# Fitting a minibinder to a bacterial nucleotidyltransferase family protein

This site on a bacterial nucleotidyltransferase family protein posed a problem of mixed chemistry. Exposed aromatic and aliphatic side chains lay among acids and bases, so a binder had to cover the greasy surface without burying charges that lacked a partner.

Target sequence: MNPIFAAALEVEHVVRSAGFPFCFIGGVAVQRWGQPRMTADVDLTIVTGFGGEERYVDALLTSFPGRLADARDFALRHRTLLLAASNGVHIDVALGAMPFEEHSVERASAFAISESESITTCSAEDLVVHKAFAGRDKDWGDIRGIVVRQPRLEHALIWSELLPLLELREDSSTEPKLRALFAAKQW

The starting binder had 69 residues and three helices: SVDEFLDEFERRGLSLDEIEEAIIDLFRRMFEKFGDDDDDEDSEELFEKLKKRVKKLVKKYKKKKKKKR

Modelled complex:
Amino acid sequence: MNPIFAAALEVEHVVRSAGFPFCFIGGVAVQRWGQPRMTADVDLTIVTGFGGEERYVDALLTSFPGRLADARDFALRHRTLLLAASNGVHIDVALGAMPFEEHSVERASAFAISESESITTCSAEDLVVHKAFAGRDKDWGDIRGIVVRQPRLEHALIWSELLPLLELREDSSTEPKLRALFAAKQW
Amino acid sequence: SVDEFLDEFERRGLSLDEIEEAIIDLFRRMFEKFGDDDDDEDSEELFEKLKKRVKKLVKKYKKKKKKKR
Repeated sequence: MNPIFAAALEVEHVVRSAGFPFCFIGGVAVQRWGQPRMTADVDLTIVTGFGGEERYVDALLTSFPGRLADARDFALRHRTLLLAASNGVHIDVALGAMPFEEHSVERASAFAISESESITTCSAEDLVVHKAFAGRDKDWGDIRGIVVRQPRLEHALIWSELLPLLELREDSSTEPKLRALFAAKQW
Repeated sequence: SVDEFLDEFERRGLSLDEIEEAIIDLFRRMFEKFGDDDDDEDSEELFEKLKKRVKKLVKKYKKKKKKKR
């Protein structure tokens, strides 16, 4: 089995058994929606809300070793829990509480990685929001791959999530770039 | 709006300093800062600009809330 998918399945079982609302993001979601490419980590969001984050962090550290000596305190301060899977693959857990993160988990769905196994990923639309906000050259490559492969991509949903985030960072270059990419898809 | 966004976090019981940190941490997660091995100086400069922007946003919001009292 692909070691990235093996690590994702391992963490999927733990968070599902705990009843934590979650979804995979990043490179794992690109495998589902975009042009597959090599990824080194498993990234996921768990929606903890604000307050009571300790129970999520402590539950995950019972099952997985932390990658920092102070992984627990780091997660409680910075809302990111850094773990390793049993096969050594890095697992990065976002302790989500922002509206976009809640919406992403609500829109998440199953991705079959074999006949009998599936993992829960964010939607194609929310993956575009993540990638467009980050805006590195590799992220735009991922966005182009998603747009080509997803003919029913809901642009209005993307804008509803992305525009408020761009306003927070005073970004004026991302919106026209993404509109041009969407327009090229239409011809 | 930004104000409606910040109002929601205040209603959830966050202090203004906690809201600032939550937004900064969201940006860090969306940039994949902790898992990124890429030594891209432009990305680091962008993140520092975002931190300064967030601090200004929260400060402006704090002033607006004081005037409404």

All structures and effects on binding were computed, not measured, with each verdict reflecting how a predictive model rated the interface. Each mutant was built on the best design so far, the incumbent, and compared with it. All edits were to the binder.

## 1. G35P

G35P was predicted to be neutral and was not kept. In the binder's loop after helix 2, neither glycine nor proline made a lasting contact with the target, and the position apparently tolerated a stiffer backbone.

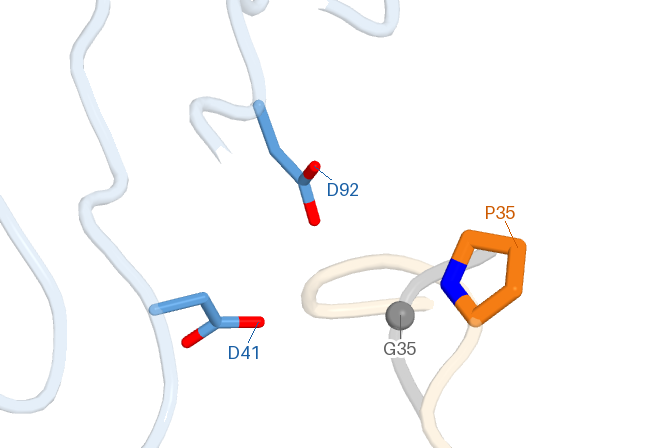
G35P is shown near target D41 and D92, with the old side chain gray, the new one orange and target residues blue. Throughout, dashed lines are the polar contacts of just the one model drawn; the text goes by what most predictions agree on, which may be fewer bonds.

## 2. D25V

D25V ranked about level with the incumbent, which stayed. On helix 2, the aspartate had only grazed target R79, whereas valine rested against both H78 and R79. Target L165 exchanged its contact with binder M30 for one with F27. The added packing brought no evident gain.

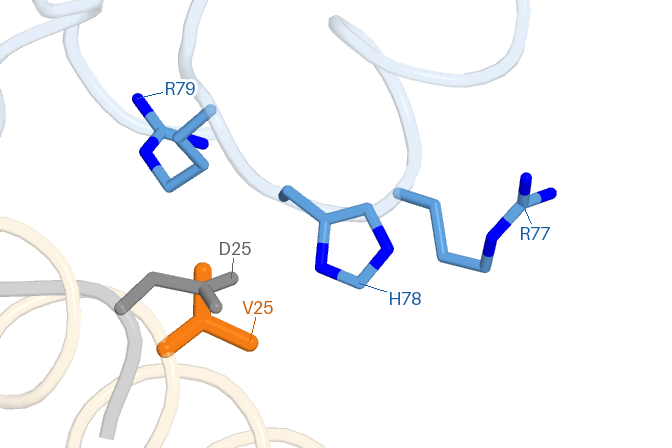
D25V is shown with target R77, H78 and R79.

## 3. E8F/E18Q/D25V/F27L

Computed binding went up with E8F/E18Q/D25V/F27L, and this mutant became the incumbent. On helix 1, E8 had lacked a steady partner, but F8 lay against target M98, P99 and E102. On helix 2, position 18 stayed out of contact, V25 again met target H78 and R79, and L27 kept target F133 and L168 while adding M98. Among unedited binder residues, L26 gained target F50, R79 and A97 and left E101, while F9 left target M98 and P99.

The new aromatic cover at position 8 was a plausible contributor, especially as D25V alone had been neutral, but the benefit could be assigned only to the set.

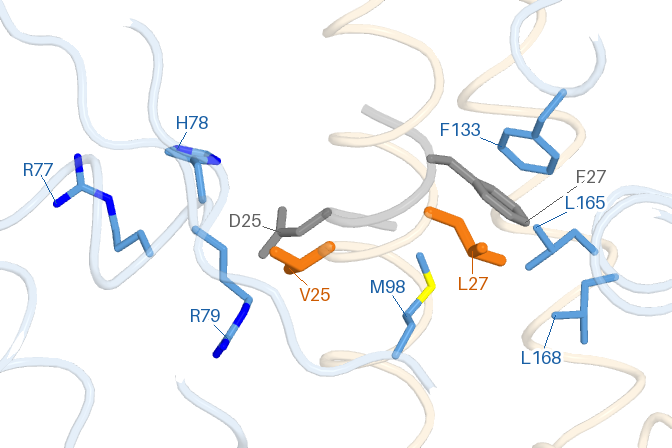
F27L and D25V are shown with target H78, R79, M98, F133 and L168.

## 4. R29D/M30A/K33P/F34Y

R29D/M30A/K33P/F34Y was far inferior by the score and was dropped. The mutant could not be placed reliably on the target, so only the old contacts could be read. Binder R29 had formed a salt bridge with target E101 and a hydrogen bond to the L95 backbone. Binder M30 had nestled among target M98, F100, H130, F133 and L165. In the binder's loop, K33 had paired with target D43 and D92, and F34 had met target H130, A134 and R136.

Reversing one charge, removing another and shortening a hydrophobic side chain probably undid several attachments at once.

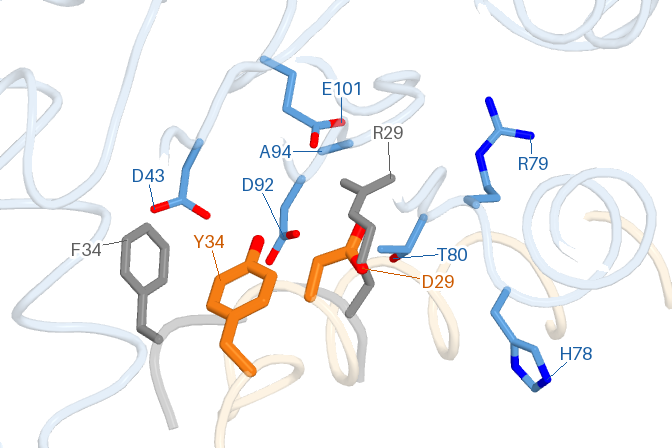
R29D and F34Y are shown with the mutant laid onto the earlier pose, near target D43, R79, D92 and E101.

## 5. R29H

R29H ranked lower, leaving the incumbent in place. Histidine kept the contact with target A94 and hydrogen-bonded to T80, but gave up the E101 salt bridge, the L95 backbone bond and the packing against R79. Binder M30 also lost target L165. This single edit suggested that arginine's reach and charge outweighed any repulsion from the nearby target R79.

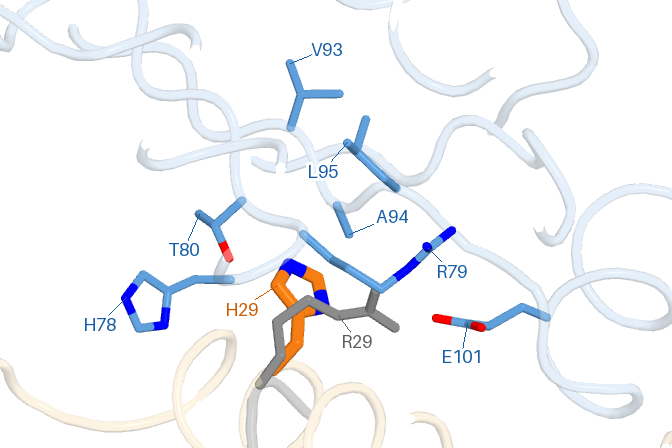
R29H is shown with target R79, T80, A94, L95 and E101.

## 6. L26S

L26S was predicted to be strongly beneficial and was carried forward. In helix 2, leucine had touched target F50, R79, A97 and M98. Serine kept M98 and hydrogen-bonded to R79. Around it, binder F9 regained target M98 and P99 and binder I19 reached target F50, although binder F8 lost target M98 and binder R53 lost target R169.

A small polar residue may have suited the neighbouring target arginine while letting the helices settle more snugly. Leucine's longer list of contacts had not meant a better fit.

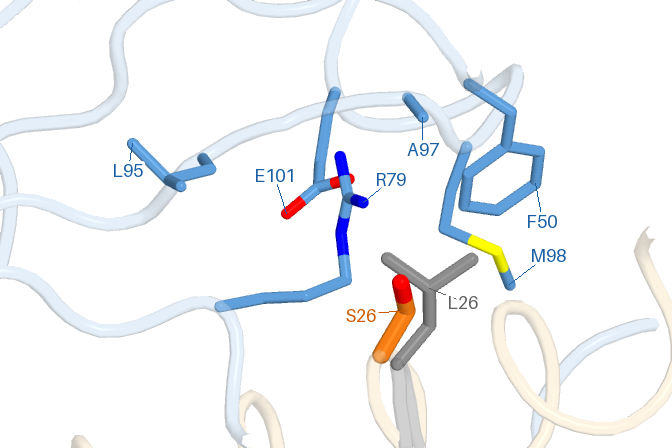
L26S is shown with target F50, R79, A97 and M98.

## 7. F8L/E32N

With F8L/E32N, computed binding went down sharply, and neither edit was kept. L8 still touched target P99 but no longer reached E102. In the loop, E32 had brushed target R136, and N32 found no steady partner. Binder L27 gained target F133, but I19 and I23 came off target F50, and S26 lost its bond to target R79. Removing the ring may have unsettled the wider packing, though the lost negative charge could also have mattered.

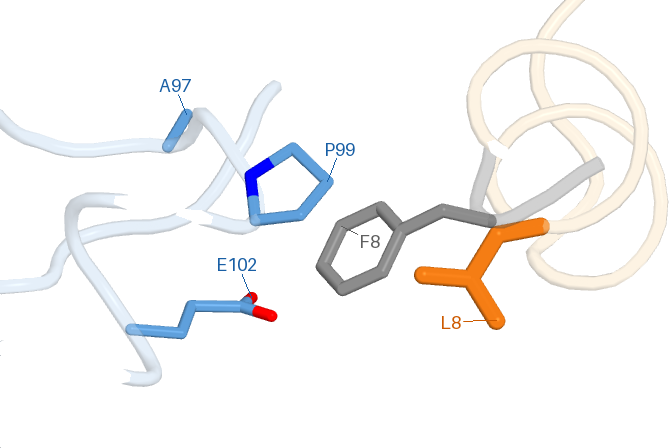
F8L is shown with target A97, P99 and E102.

## 8. F9V/A22I/K33Y/F34Y

F9V/A22I/K33Y/F34Y ranked far lower and was discarded. The smaller V9 held target F50 and P99 but lost M98, while I22 touched target F50 as alanine had. Y33 traded the salt bridge with target D43 for packing against T80. F34 had only skimmed target K138, whereas Y34 lay against target I25, G26, H130 and K131. Binder L27 gained target F133, but binder V2, F8 and I19 each shed a contact. The tyrosines' new packing apparently did not offset the losses, and no single edit could be blamed.

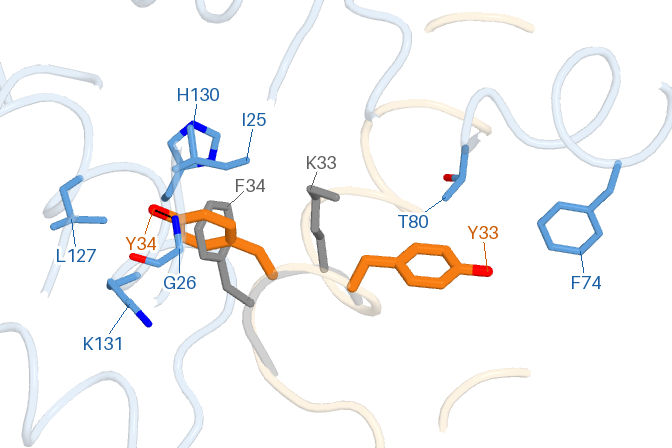
F34Y and K33Y are shown with target I25, G26, T80, H130 and K131.

## 9. R12H/L46Y

R12H/L46Y was predicted to be strongly deleterious, so the incumbent stood. On helix 1, R12 had formed a salt bridge with target E102, and the shorter, mostly uncharged histidine engaged nothing. Position 46 on helix 3 had no stable target contact before or after. Binder I19, R29 and R53 also lost their respective links to target F50, the L95 backbone and E167. The broken E102 pair was the most direct explanation, although Y46 could have acted through the binder's own fold.

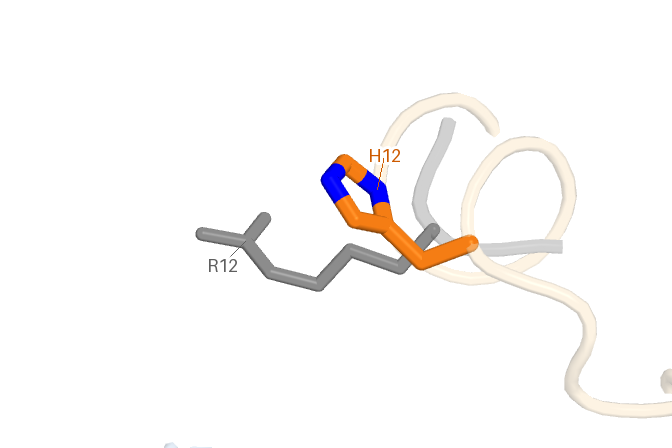
R12H is shown with the old binder laid onto the new pose and no target residue near enough to draw.

## 10. M30L

M30L left computed binding essentially unchanged and was not adopted. Methionine had reached from helix 2 to target F100, E101, F133 and L165, while leucine touched only F133. Binder R53 also lost its salt bridge to target E167. The contacts did not explain why these losses cost so little.

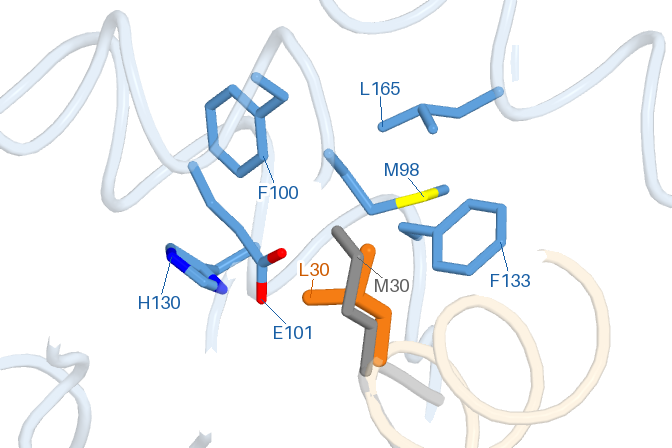
M30L is shown with target F100, E101, F133 and L165.

## 11. V25I/R29S

V25I/R29S was inferior by the score and was set aside. Binder I25 met target H78 and R79 just as valine had. S29 kept the packing and backbone bond with target R79 and added a bond to T80, but fell short of A94, L95 and E101. Other contacts shifted both ways, with binder D36 gaining target K138 and binder I19 losing target F50, for example. As with histidine at position 29, a bond to target T80 seemed a poor substitute for arginine's network.

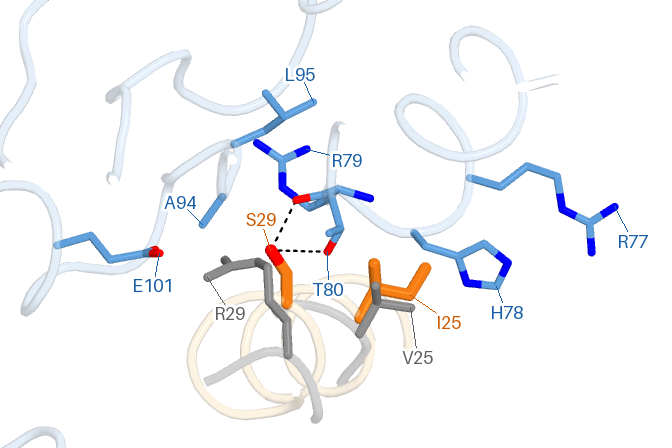
R29S and V25I are shown with target H78, R79, T80, L95 and E101.

## 12. S1A/F8D/G35S/L46K

Computed binding went far down with S1A/F8D/G35S/L46K, and the incumbent remained. Binder position 1 moved its glancing contact from target P164 to E167, and positions 35 and 46 stayed unengaged. F8 had covered target P99 and E102, but D8 scarcely reached P99. Binder L27 gained target F133, while I19 lost target F50 and R53 lost its salt bridges to target E167 and E170. Replacing a ring with an acid near a target glutamate was the likeliest cause, though the edit was not tested alone.

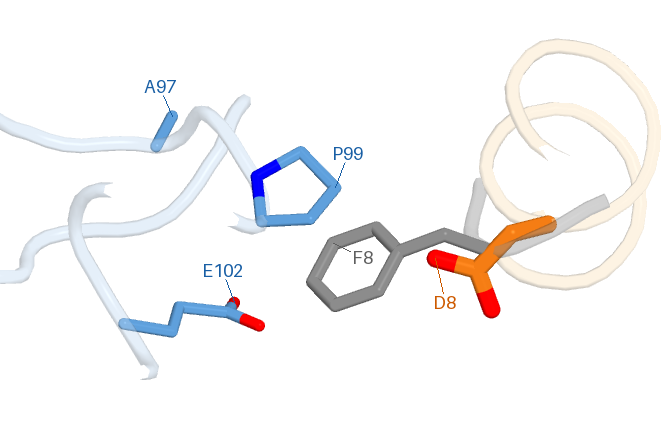
F8D is shown with target A97, P99 and E102.

## 13. I24A/D36E

I24A/D36E was superior by the score and became the incumbent. Position 24 on helix 2 had no steady target contact in either form. In the loop, D36 had merely grazed target R136, whereas E36 formed salt bridges with both R136 and K138. Binder R28 gained a hydrogen bond to target H78 and binder F34 reached target L82, while V2 lost target L168 and R53 lost its salt bridge to target E167.

Glutamate's extra methylene probably carried the charge within reach of the basic pair, but an indirect contribution from I24A could not be excluded.

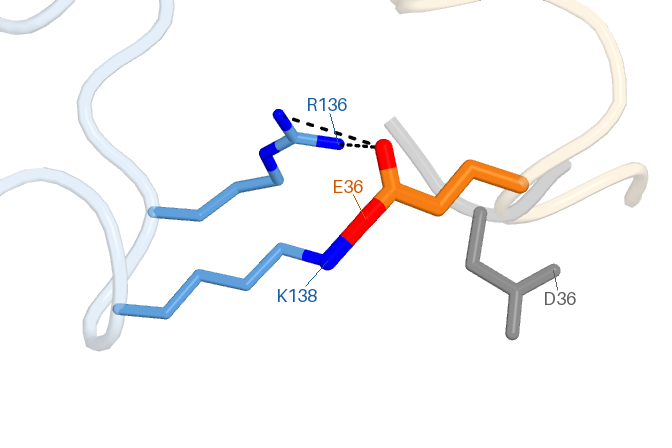
D36E is shown with target R136 and K138, with the old binder laid onto the new pose.

## 14. I23V/F34P

I23V/F34P was comparable to the incumbent by the score and was not retained. V23 preserved the helix 2 contacts with target F50 and M98. P34 stayed against target F74 and exchanged L82 for T80, and binder K33 added a salt bridge to target D92. Smaller nonpolar residues seemed adequate in this combination.

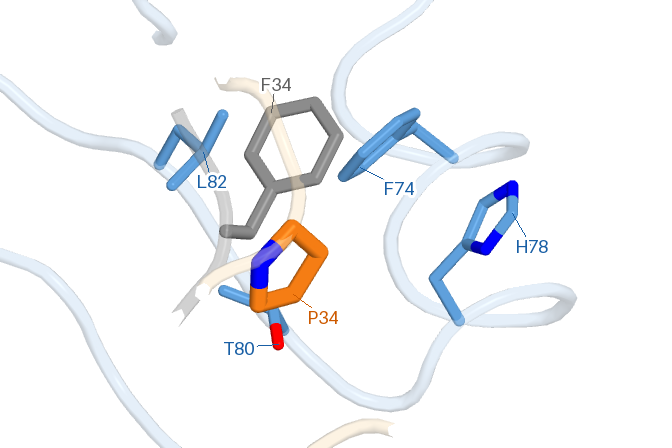
F34P is shown with target F74, H78, T80 and L82.

## 15. M30L

M30L, now made on the updated incumbent, was again predicted to be neutral and was not kept. Methionine had contacted target M98, F100, F133 and L165, of which leucine retained only F133. Binder F9 and I23 also lost target M98. The repeated result suggested that a hydrophobic contact with target F133 might be enough here.

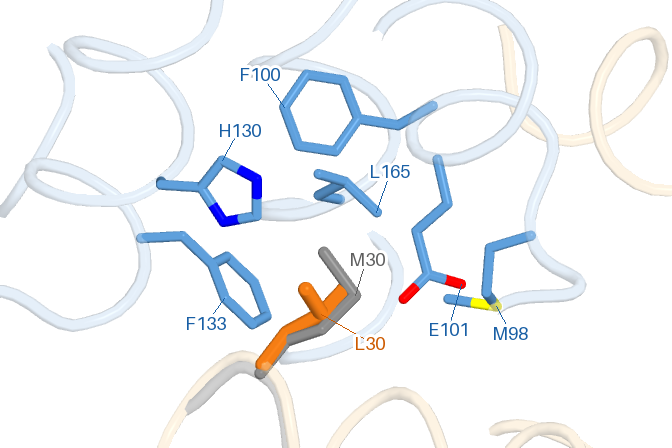
M30L is shown with target M98, F100, F133 and L165.

## 16. I19Y/R29G/L50R/R53Y

I19Y/R29G/L50R/R53Y ranked much lower and was rejected. Y19 still lay against target F50, but G29 lost all of arginine's contacts. On helix 3, R50 kept leucine's contact with target R169 while bringing a like charge beside it. Y53 touched target L168 and E170 but gave up the E170 salt bridge and the bond to the E167 backbone. Binder L14, F34 and E36 also lost target F50, L82 and R136, respectively. Broken charge pairs, new repulsion and a helix-weakening glycine could all have contributed.

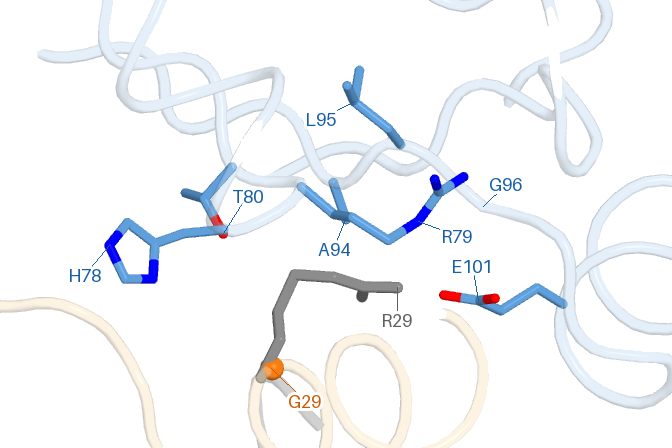
R29G is shown with target R79, A94, L95 and E101.

## The best design and what the target wanted

The best design came from mutant 13. It carried E8F/E18Q/I24A/D25V/L26S/F27L/D36E, ranked far higher than the start and had a confidently predicted interface.

Final sequence: SVDEFLDFFERRGLSLDQIEEAIAVSLRRMFEKFGEDDDDEDSEELFEKLKKRVKKLVKKYKKKKKKKR

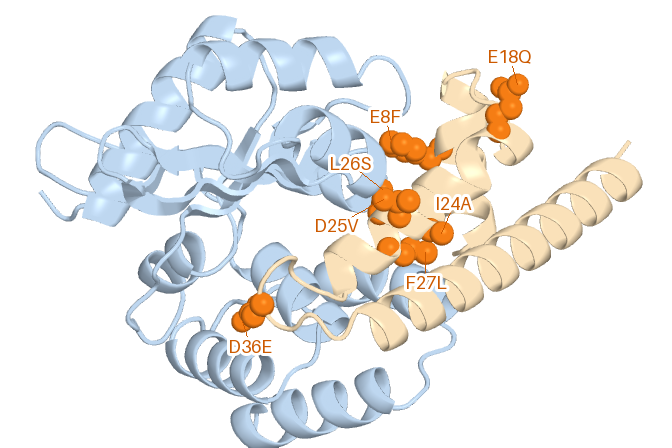
The final complex is shown with the target pale blue, the binder pale orange and side chains that differ from the start as orange spheres.

The predictions favored a hydrophobic centre, with binder F5, F8, F9, I19, I23 and L27 spread over target F50, M98, P99 and L168, and binder M30 and F31 against target F133. Within it they preferred a small serine to leucine at binder position 26, the only gain traced to a single edit. Its hydrogen bond to target R79 was absent from the final model, so size may have mattered more. Leucine was tolerated at binder position 30, as were valine at 23 and proline at 34 together.

Around that centre, the predictions favored long side chains of complementary charge: binder R12 for target E102, R29 for target E101 and the nearby backbone, K33 for target D43, E36 for target R136 and K138, and R53 for target E170. The case was firmest for R29, since every mutant that replaced it ranked lower, including a single edit. On the weaker evidence of combined edits, the predictions also favored keeping the rings at binder positions 8 and 9, preserving the other salt bridges, and avoiding an acid near target E102 or a base beside target R169.